The target is a DUF1573 domain-containing protein from Saprospirales, possibly just one domain of it: MNFKETTLDYGEIEQGSEPLRKFKFTNTGDAPLIISNASGSCGCTVPEWPKEPIAPGKSSTIDVRYDTNRPGAFTKTVTLTSNEEGKTKVLTIKGIVKTKPQPESAPAIQNSPLGAPQKSNVKG

The starting design is a 67-residue minibinder: SPDIVTFEVAGRTFRVPASWGIKTIKGAKDALEKMAKEDPEEFEKYKDRYQKVFDEEIKKAEEKAKQ

The predicted pose of the binder on its target:
């Protein structure tokens, strides 16, 4: 499979921004392409891949969602498994998630982040 | 037929061009077996679409052999 871009940069984005990015590819091989797995380097990076076969010369996308509620700089990978011999494809996403400003104590009184640095407030 | 290879995944027989060669055919079979094992509902949903695409590849191989 041949990707136009193997690295996508979200740039600087606000926390909670649109998570979806798409990697466009073409099957430049001589047989139908069958993608059997796509795996993110962390649970924060969730790929979706086409379950249908991709005929020779046809194009599709790998859809990748990053958890944009995680503040800070990130660099994550997606590893693709297919019926193409000896070729594991690795896609990279990167960017910076900016925290929302907190100039003073929050005006809305709800439980402030109470957790340790590793919070479980990310929905599973 | 020497022009067609068949294999079975989860009770469905698939037909592919022999011209793909052993490695390519094994790759397709292995990918379908993985889908059938890990997500049987996806396999049932897509199995006929796979054969439809394979039928087009058989047709292409037959047209090329006539030249």
């Amino acid at each position: 499979m041949n990707f136009k871009e193997t690295t996508l940069d979200y740039g600087e984005i606000e926390q909670g921004s649109e998570p979806l990015r798409k990697f466009k590819f073409t099957n430049t091989g001589d047989a139908p392409l069958i993608i059997s797995n796509a795996s993110g380097s962390c649970g924060c990076t969730v790929p979706e891949w086409p379950k249908e076969p991709i005929a020779p010369g046809k194009s599709s996308t790998i859809d990748v969602r990053y958890d944009t509620n995680r503040p800070g700089a990130f660099t994550k990978t997606v590893t693709l498994t297919s019926n193409e011999e000896g070729k594991t494809k690795v896609l990279t996403i990167k960017g910076i998630v900016k925290t929302k400003p907190q100039p003073e104590s929050a005006p809305a009184i709800q439980n402030s982040p109470l957790g340790a640095p590793q919070k479980s407030n990310v929905k599973g | 037929s020497p022009d067609i290879v068949t294999f079975e995944v989860a009770g469905r027989t698939f037909r592919v061009p022999a011209s793909w060669g052993i490695k390519t055919i094994k790759g397709a079979k292995d990918a379908l077996e993985k889908m059938a094992k890990e997500d049987p509902e996806e396999f049932e949903k897509y199995k006929d679409r796979y054969q439809k695409v394979f039928d087009e590849e058989i047709k292409k191989a037959e047209e090329k052999a006539k030249q």

The site is made mostly of target loops. Its nonpolar part, around Pro32, Ile34 and Pro53, meets the binder's Trp20, Ala31, Tyr50, Val53 and Phe54. Alongside, target Lys51 and Glu52 meet binder Tyr46, and target Glu85 forms a salt bridge with binder Lys23. All structures and effects on binding here are computed predictions, not measurements.

## Mutant 1

A28V, in the binder's first helix, is predicted to be harmless, with no clear gain. Alanine grazes target Ile34 and Asn83, and the larger valine only adds a brush with Pro32. Binder Met35 gains target Ser36, while binder Tyr50 loses target Ile34 and its hydrogen bond to the Lys51 backbone. The starting design remains the current lead.

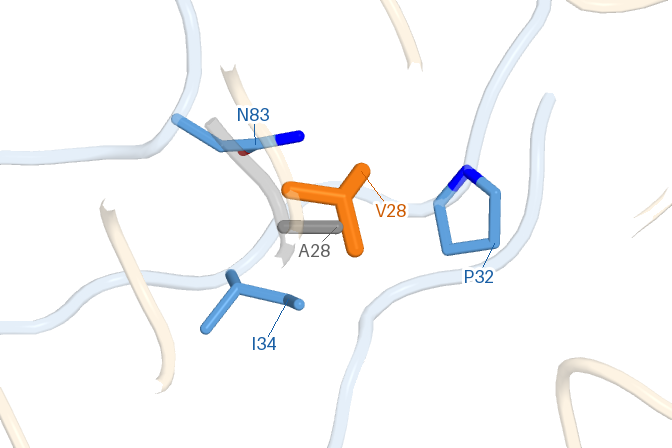
A28V beside target Pro32, Ile34 and Asn83, with the old side chain gray, the new one orange and target residues blue. These views use one predicted model apiece and draw its polar contacts as dashes; only those that persist from model to model count as bonds in the text.

## Mutant 2

L32A, also in the first helix, is expected to reduce affinity. Neither side chain steadily touches the target, and binder Met35 gains target Lys51, so the contacts do not explain the loss. The change is dropped.

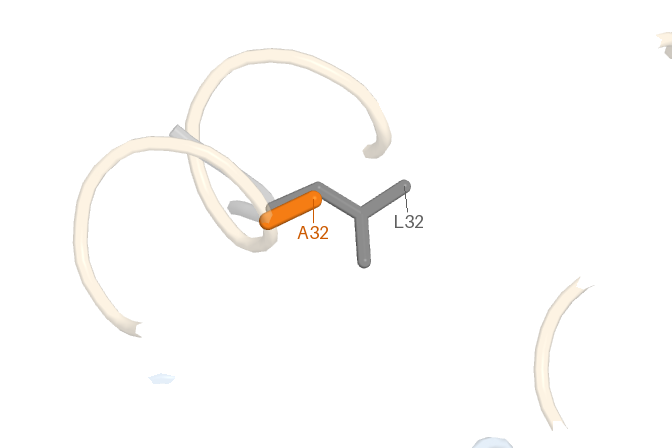
L32A, with no target residue close enough to draw.

## Mutant 3

Together, W20M, V53W and K60F are predicted to diminish binding sharply, and the mutant cannot be placed reliably. In the current lead, loop residue Trp20 covers target Ala31 and Pro32. On the second helix, Val53 fits against target Pro32, Pro53 and Ala55, and Lys60 skims Pro56. Losing one tryptophan or crowding in another could spoil this packing. None is kept.

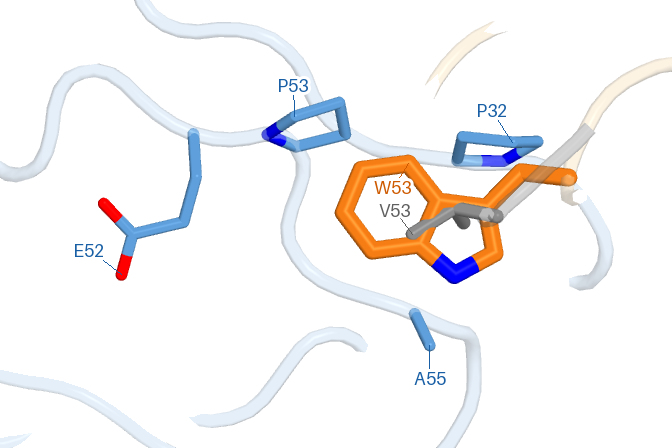
V53W with target Pro32, Glu52, Pro53 and Ala55.

## Mutant 4

The combination of R12E, A28V and D39Y is expected to enhance affinity. In a binder loop, Asp39 makes no steady contact, whereas Tyr39 hydrogen-bonds to target Asn37 and rests against Trp49, a natural use of its hydroxyl and ring. Val28 now sits against target Asn83, and strand position 12 stays off the target.

Since A28V alone changes little, Tyr39 is the likeliest contributor, though it is not isolated. This mutant becomes the current lead.

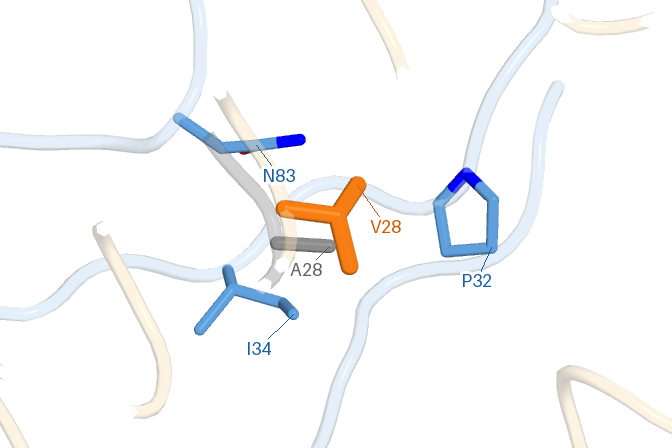
A28V with target Pro32, Ile34 and Asn83.

## Mutant 5

K23Y with A31S, both in the first helix, is predicted to be very harmful. Tyrosine cannot replace the salt bridge from binder Lys23 to target Glu85 and finds no steady partner. Ser31 keeps alanine's contact with target Ile34 and hydrogen-bonds to the Asn83 backbone. The lost charge pair, or a hydroxyl beside nonpolar Ile34, may outweigh that bond. Both are discarded.

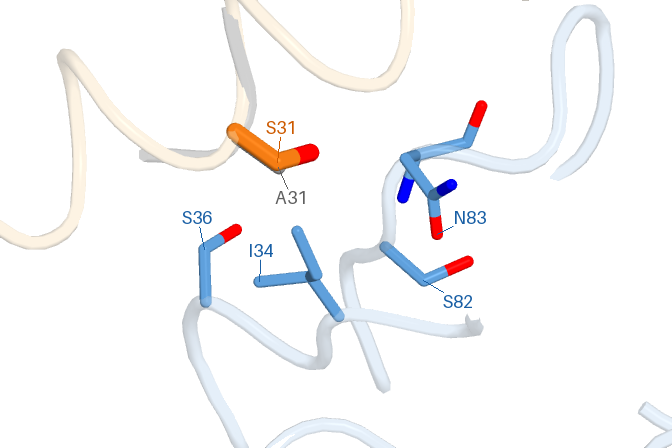
A31S with target Ile34, Ser36, Ser82 and Asn83.

## Mutant 6

V28F is predicted to diminish binding. The ring reaches beyond target Asn83 to Ala31, Pro32 and Ile34, but binder Trp20 loses target Ala31, Tyr50 loses Glu52, and Phe54 loses Pro32. The added bulk appears to displace neighbours that already cover this surface. Val28 stays.

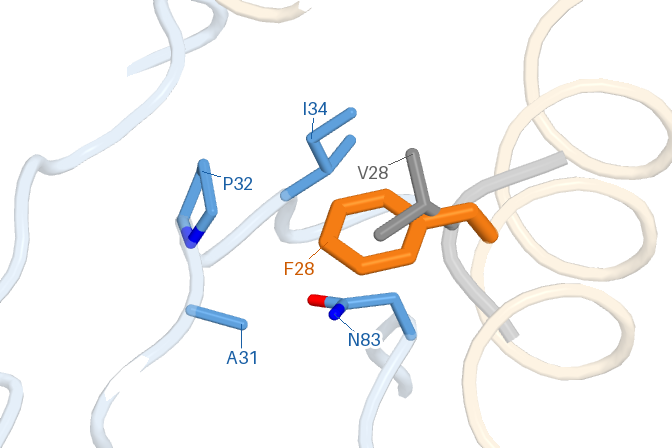
V28F with target Ala31, Pro32, Ile34 and Asn83.

## Mutant 7

Y50W, in the second helix, is expected to reduce affinity. Tryptophan keeps tyrosine's hydrogen bond to the target Lys51 backbone and its contacts with Glu52 and Pro53, and adds packing against Lys51. Nothing in these contacts accounts for the decline. The current lead keeps Tyr50.

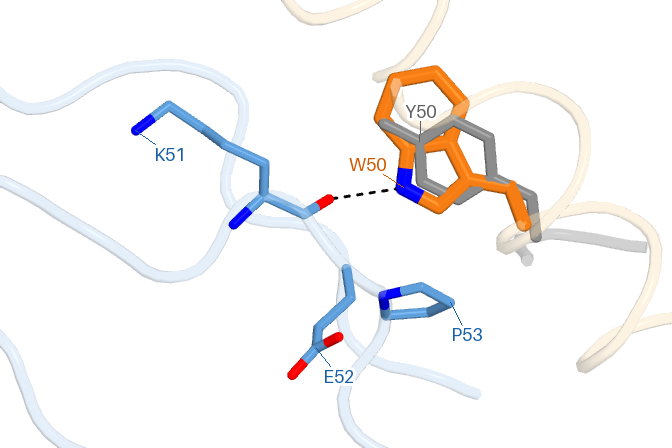
Y50W with target Lys51, Glu52 and Pro53.

## Mutant 8

L32P is predicted to be severely harmful, leaving no dependable bound arrangement. In the current lead, binder Leu32 lies against target Ile34. Proline lacks the backbone NH that a mid-helix residue needs, so it probably distorts the first helix. It is not kept.

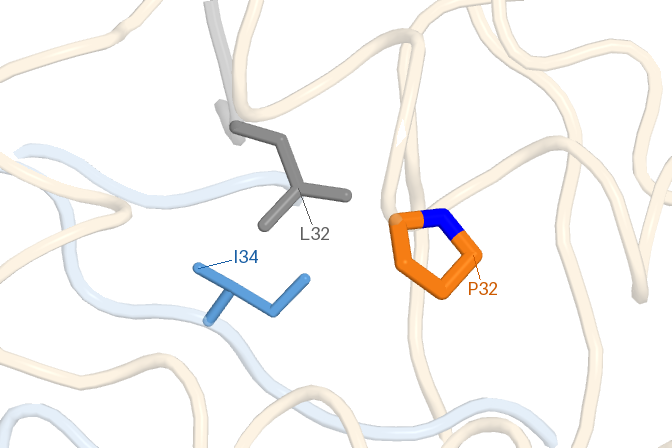
L32P laid onto the earlier design's pose, with target Ile34.

## Mutant 9

Pairing Y50W with K60M is predicted to diminish binding. Trp50 retains the bond to the target Lys51 backbone and the contact with Pro53, but loses Glu52. Met60 gives up lysine's faint touch on target Pro56. The result resembles Y50W alone, and neither change is adopted.

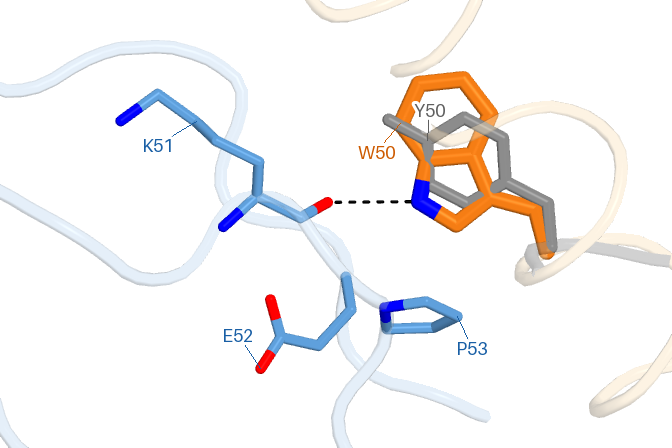
Y50W with target Lys51, Glu52 and Pro53.

## Mutant 10

V28A and Y39D, which restore the starting residues, are expected to reduce affinity greatly. Asp39 holds neither target Asn37 nor Trp49, Ala28 only grazes Ile34 and Asn83, and binder Met35 loses target Ser36. Glu12 is still present, so it evidently cannot sustain the earlier gain alone. Val28 and Tyr39 remain.

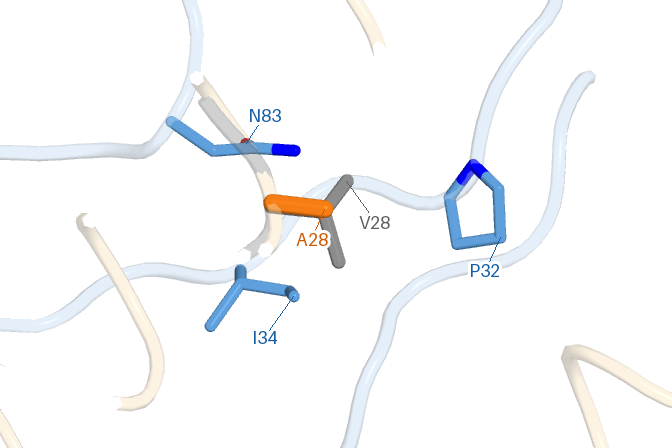
V28A with target Pro32, Ile34 and Asn83.

## Mutant 11

G27V, Y39W and Y50V are jointly predicted to be very harmful, and the placement becomes uncertain. Binder Gly27, in the first helix, skims target Asn83 and may have no room for a side chain. The other changes remove the tyrosines that bond to target Asn37 and the Lys51 backbone. Any could be responsible, and all are dropped.

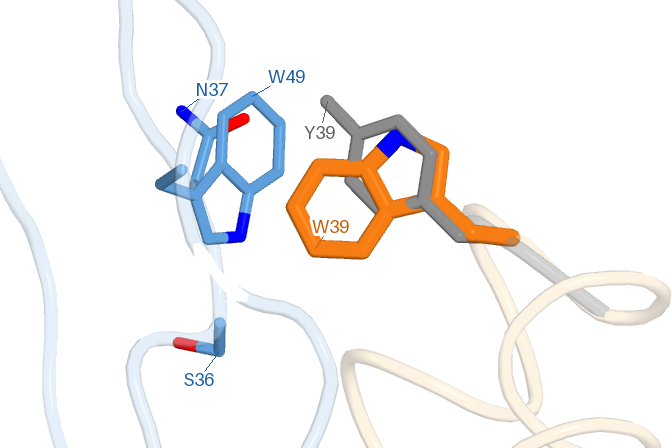
Y39W laid onto the earlier design's pose, with target Ser36, Asn37 and Trp49.

## Mutant 12

With V28N, E38K and V53I, predicted binding falls steeply and no credible complex emerges. The changes make the contact with target Asn83 polar, reverse a charge near target Ser36 and Asn37, and add bulk against target Pro32 and Pro53. Their effects cannot be separated, and the current lead stands.

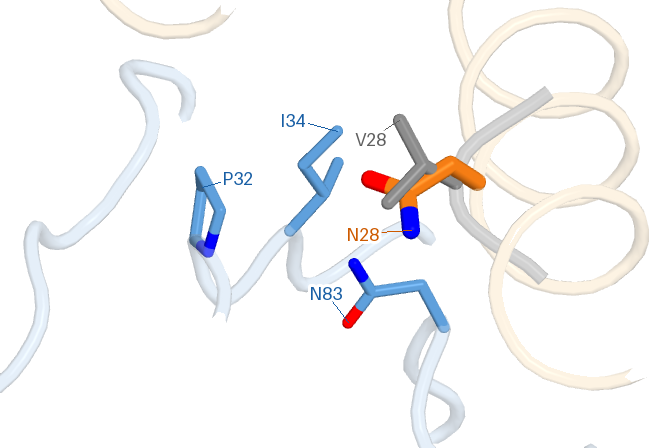
V28N with target Pro32, Ile34 and Asn83.

## Mutant 13

T24P plus V28T, both in the first helix, is expected to reduce affinity. Pro24 loses threonine's light touch on target Ala31. Thr28 has valine's shape but trades packing against target Asn83 for a hydrogen bond, which may not repay the cost of shielding a hydroxyl from water. The proline could equally be responsible. Neither is kept.

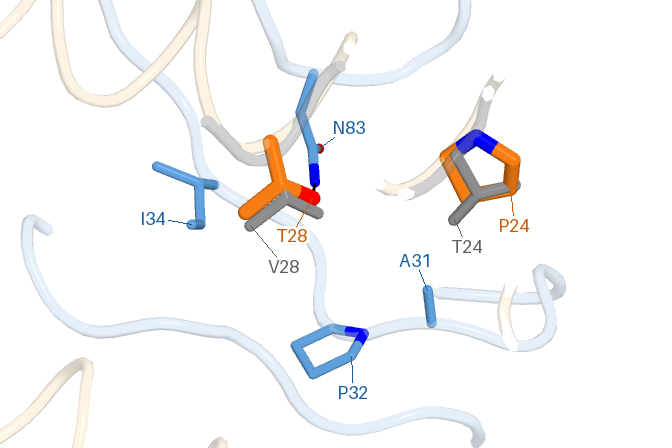
V28T and T24P with target Ala31, Pro32, Ile34 and Asn83.

## Mutant 14

E38Q, F54A and K60Y together are predicted to diminish binding drastically, with no trustworthy placement. Binder Glu38 and Lys60 only skim the target, but Phe54, on the second helix, covers target Pro32 and Ile34. Removing that ring is the likeliest cause, though it is not tested alone. All are set aside.

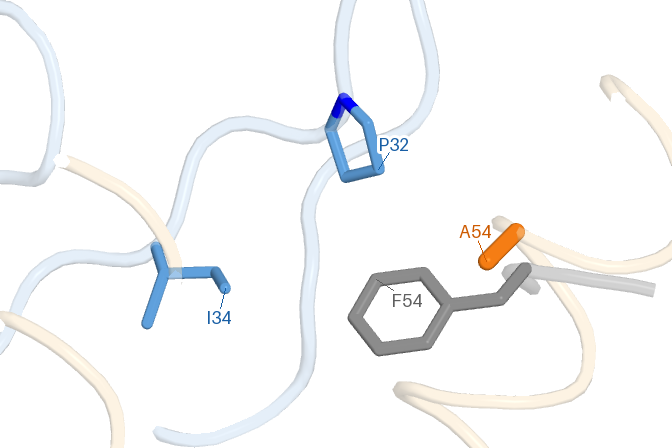
F54A with target Pro32 and Ile34.

## Mutant 15

I22P with K64R is predicted to boost binding. Neither position steadily touches the target before or after, and binder Tyr50 loses target Glu52, so the contacts offer no explanation. Position 22 lies at the start of the first helix, where proline fits well and might steady the fold, but Arg64, late in the second helix, could also contribute. Both enter the current lead.

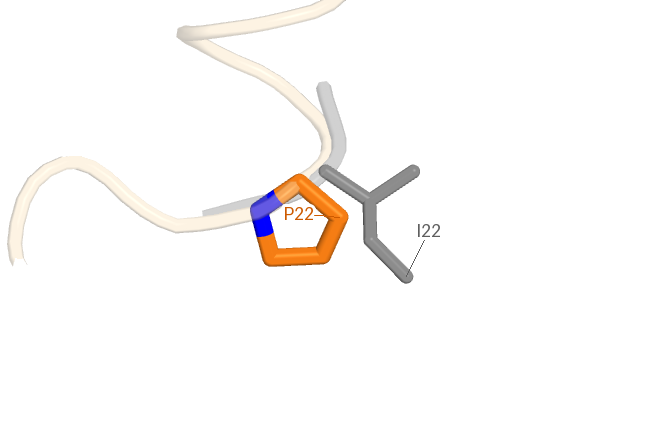
I22P, with no target residue close enough to draw.

## Mutant 16

A31K, L32F and E42L are expected to reduce affinity severely, and the binder has no well-defined position. Binder Ala31 nestles against target Ile34 and Asn83, where lysine probably cannot fit. Phe32 adds bulk beside the same Ile34, and Leu42 removes a second-helix negative charge beside target Lys51. None carries forward.

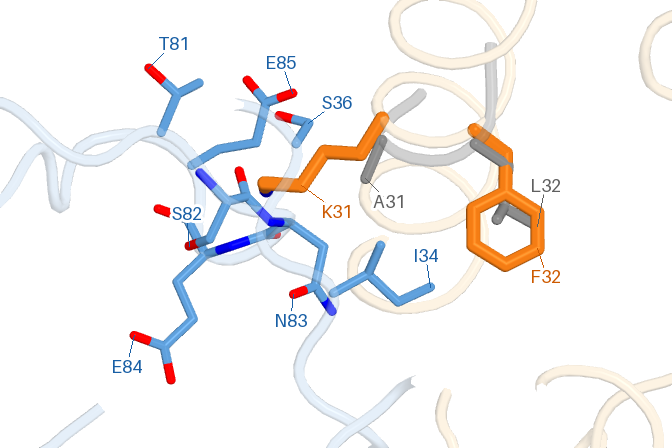
A31K and L32F laid onto the earlier design's pose, with target Ile34, Ser36 and Thr81 through Glu85.

## Mutant 17

L32N is predicted to be strongly harmful. Asparagine only brushes target Ile34, where leucine makes firm contact. Binder Phe54 also loses target Ile34, while Tyr50 gains it. A polar amide that favors helices poorly may be ill suited beside this nonpolar residue. The current lead is unchanged.

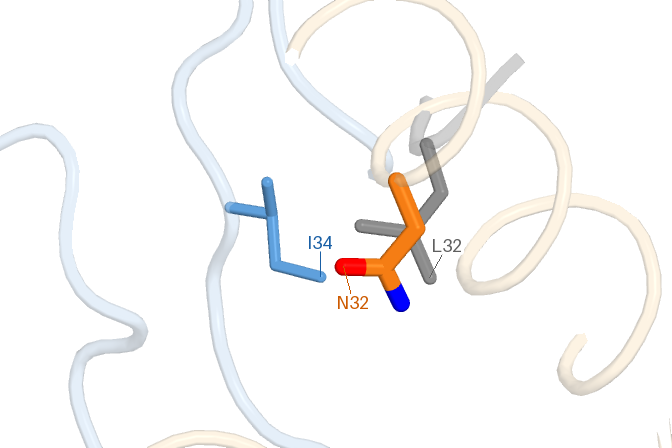
L32N with target Ile34.

## Mutant 18

K60R is predicted to make little difference. Arginine keeps the positive charge and skims target Pro56 just as lysine does, while binder Lys34 loses target Thr81. Lys60 is retained.

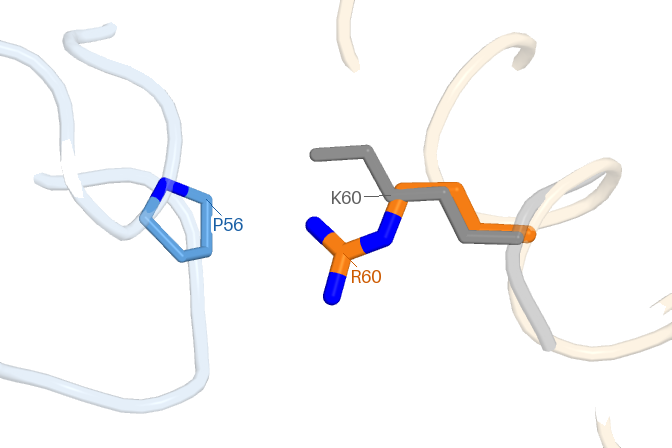
K60R with target Pro56.

## Mutant 19

L32A is predicted to be helpful in the current lead. Alanine only grazes target Ile34, which binder Tyr50 gains and Phe54 loses. Binder Trp20 also loses target Ala31, and binder Lys34 loses Thr81.

Asparagine causes a similar shift around target Ile34 with the opposite outcome, so contacts alone do not explain the gain. Alanine's nonpolar, helix-friendly character may matter, but the same change is unfavorable in the starting design, so its value appears to depend on the intervening changes. It is kept.

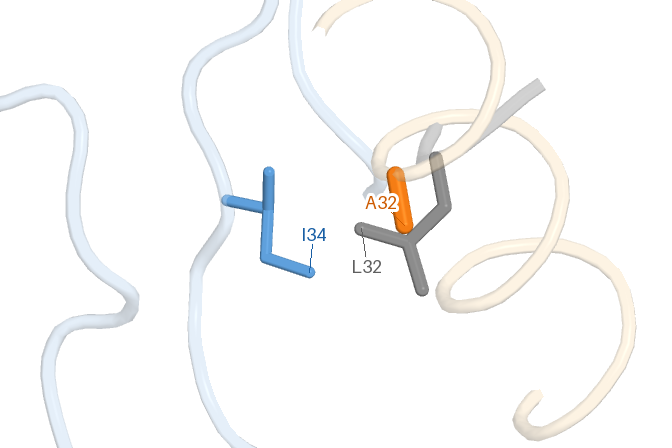
L32A with target Ile34.

## The resulting design

Mutant 19 is the best overall. It carries R12E, I22P, A28V, L32A, D39Y and K64R, has a confidently modelled interface, and is predicted to bind far better than the starting design.

Its sequence is: SPDIVTFEVAGETFRVPASWGPKTIKGVKDAAEKMAKEYPEEFEKYKDRYQKVFDEEIKKAEERAKQ

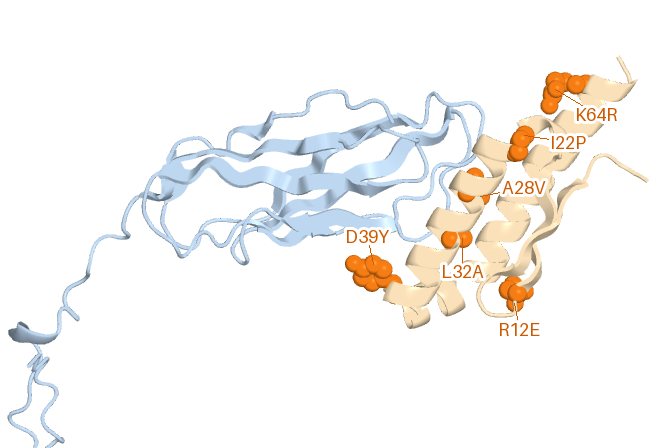
The final complex, with the target pale blue, the binder pale orange and side chains that differ from the start as orange spheres.

## What this target wants

The predictions favor close nonpolar packing over target Pro32, Ile34 and Pro53. The binder supplies it with aromatic rings at Trp20, Tyr50 and Phe54 and compact side chains at Ala31 and Val53. Most of these are changed only in combinations, so their individual importance is inferred. Tyrosine is preferred to tryptophan at 50, and valine to phenylalanine at 28.

At the rim, the favored design has Tyr39 bonding to target Asn37 and resting on Trp49. Binder Met35, Glu42 and Tyr46 gather around target Lys51, and binder Glu57 lies against target Pro32 and Pro56. Keeping binder Lys23 is prudent, although its salt bridge is not among the final contacts.

The predictions disfavor extra bulk in the nonpolar centre, and proline or asparagine at binder position 32, where alanine does best only in the later background. New hydrogen bonds to target Asn83 bring no predicted gain in the combinations tried. More contacts do not reliably mean better predicted binding, and changes away from the interface, such as the Pro22 and Arg64 pair, can still help.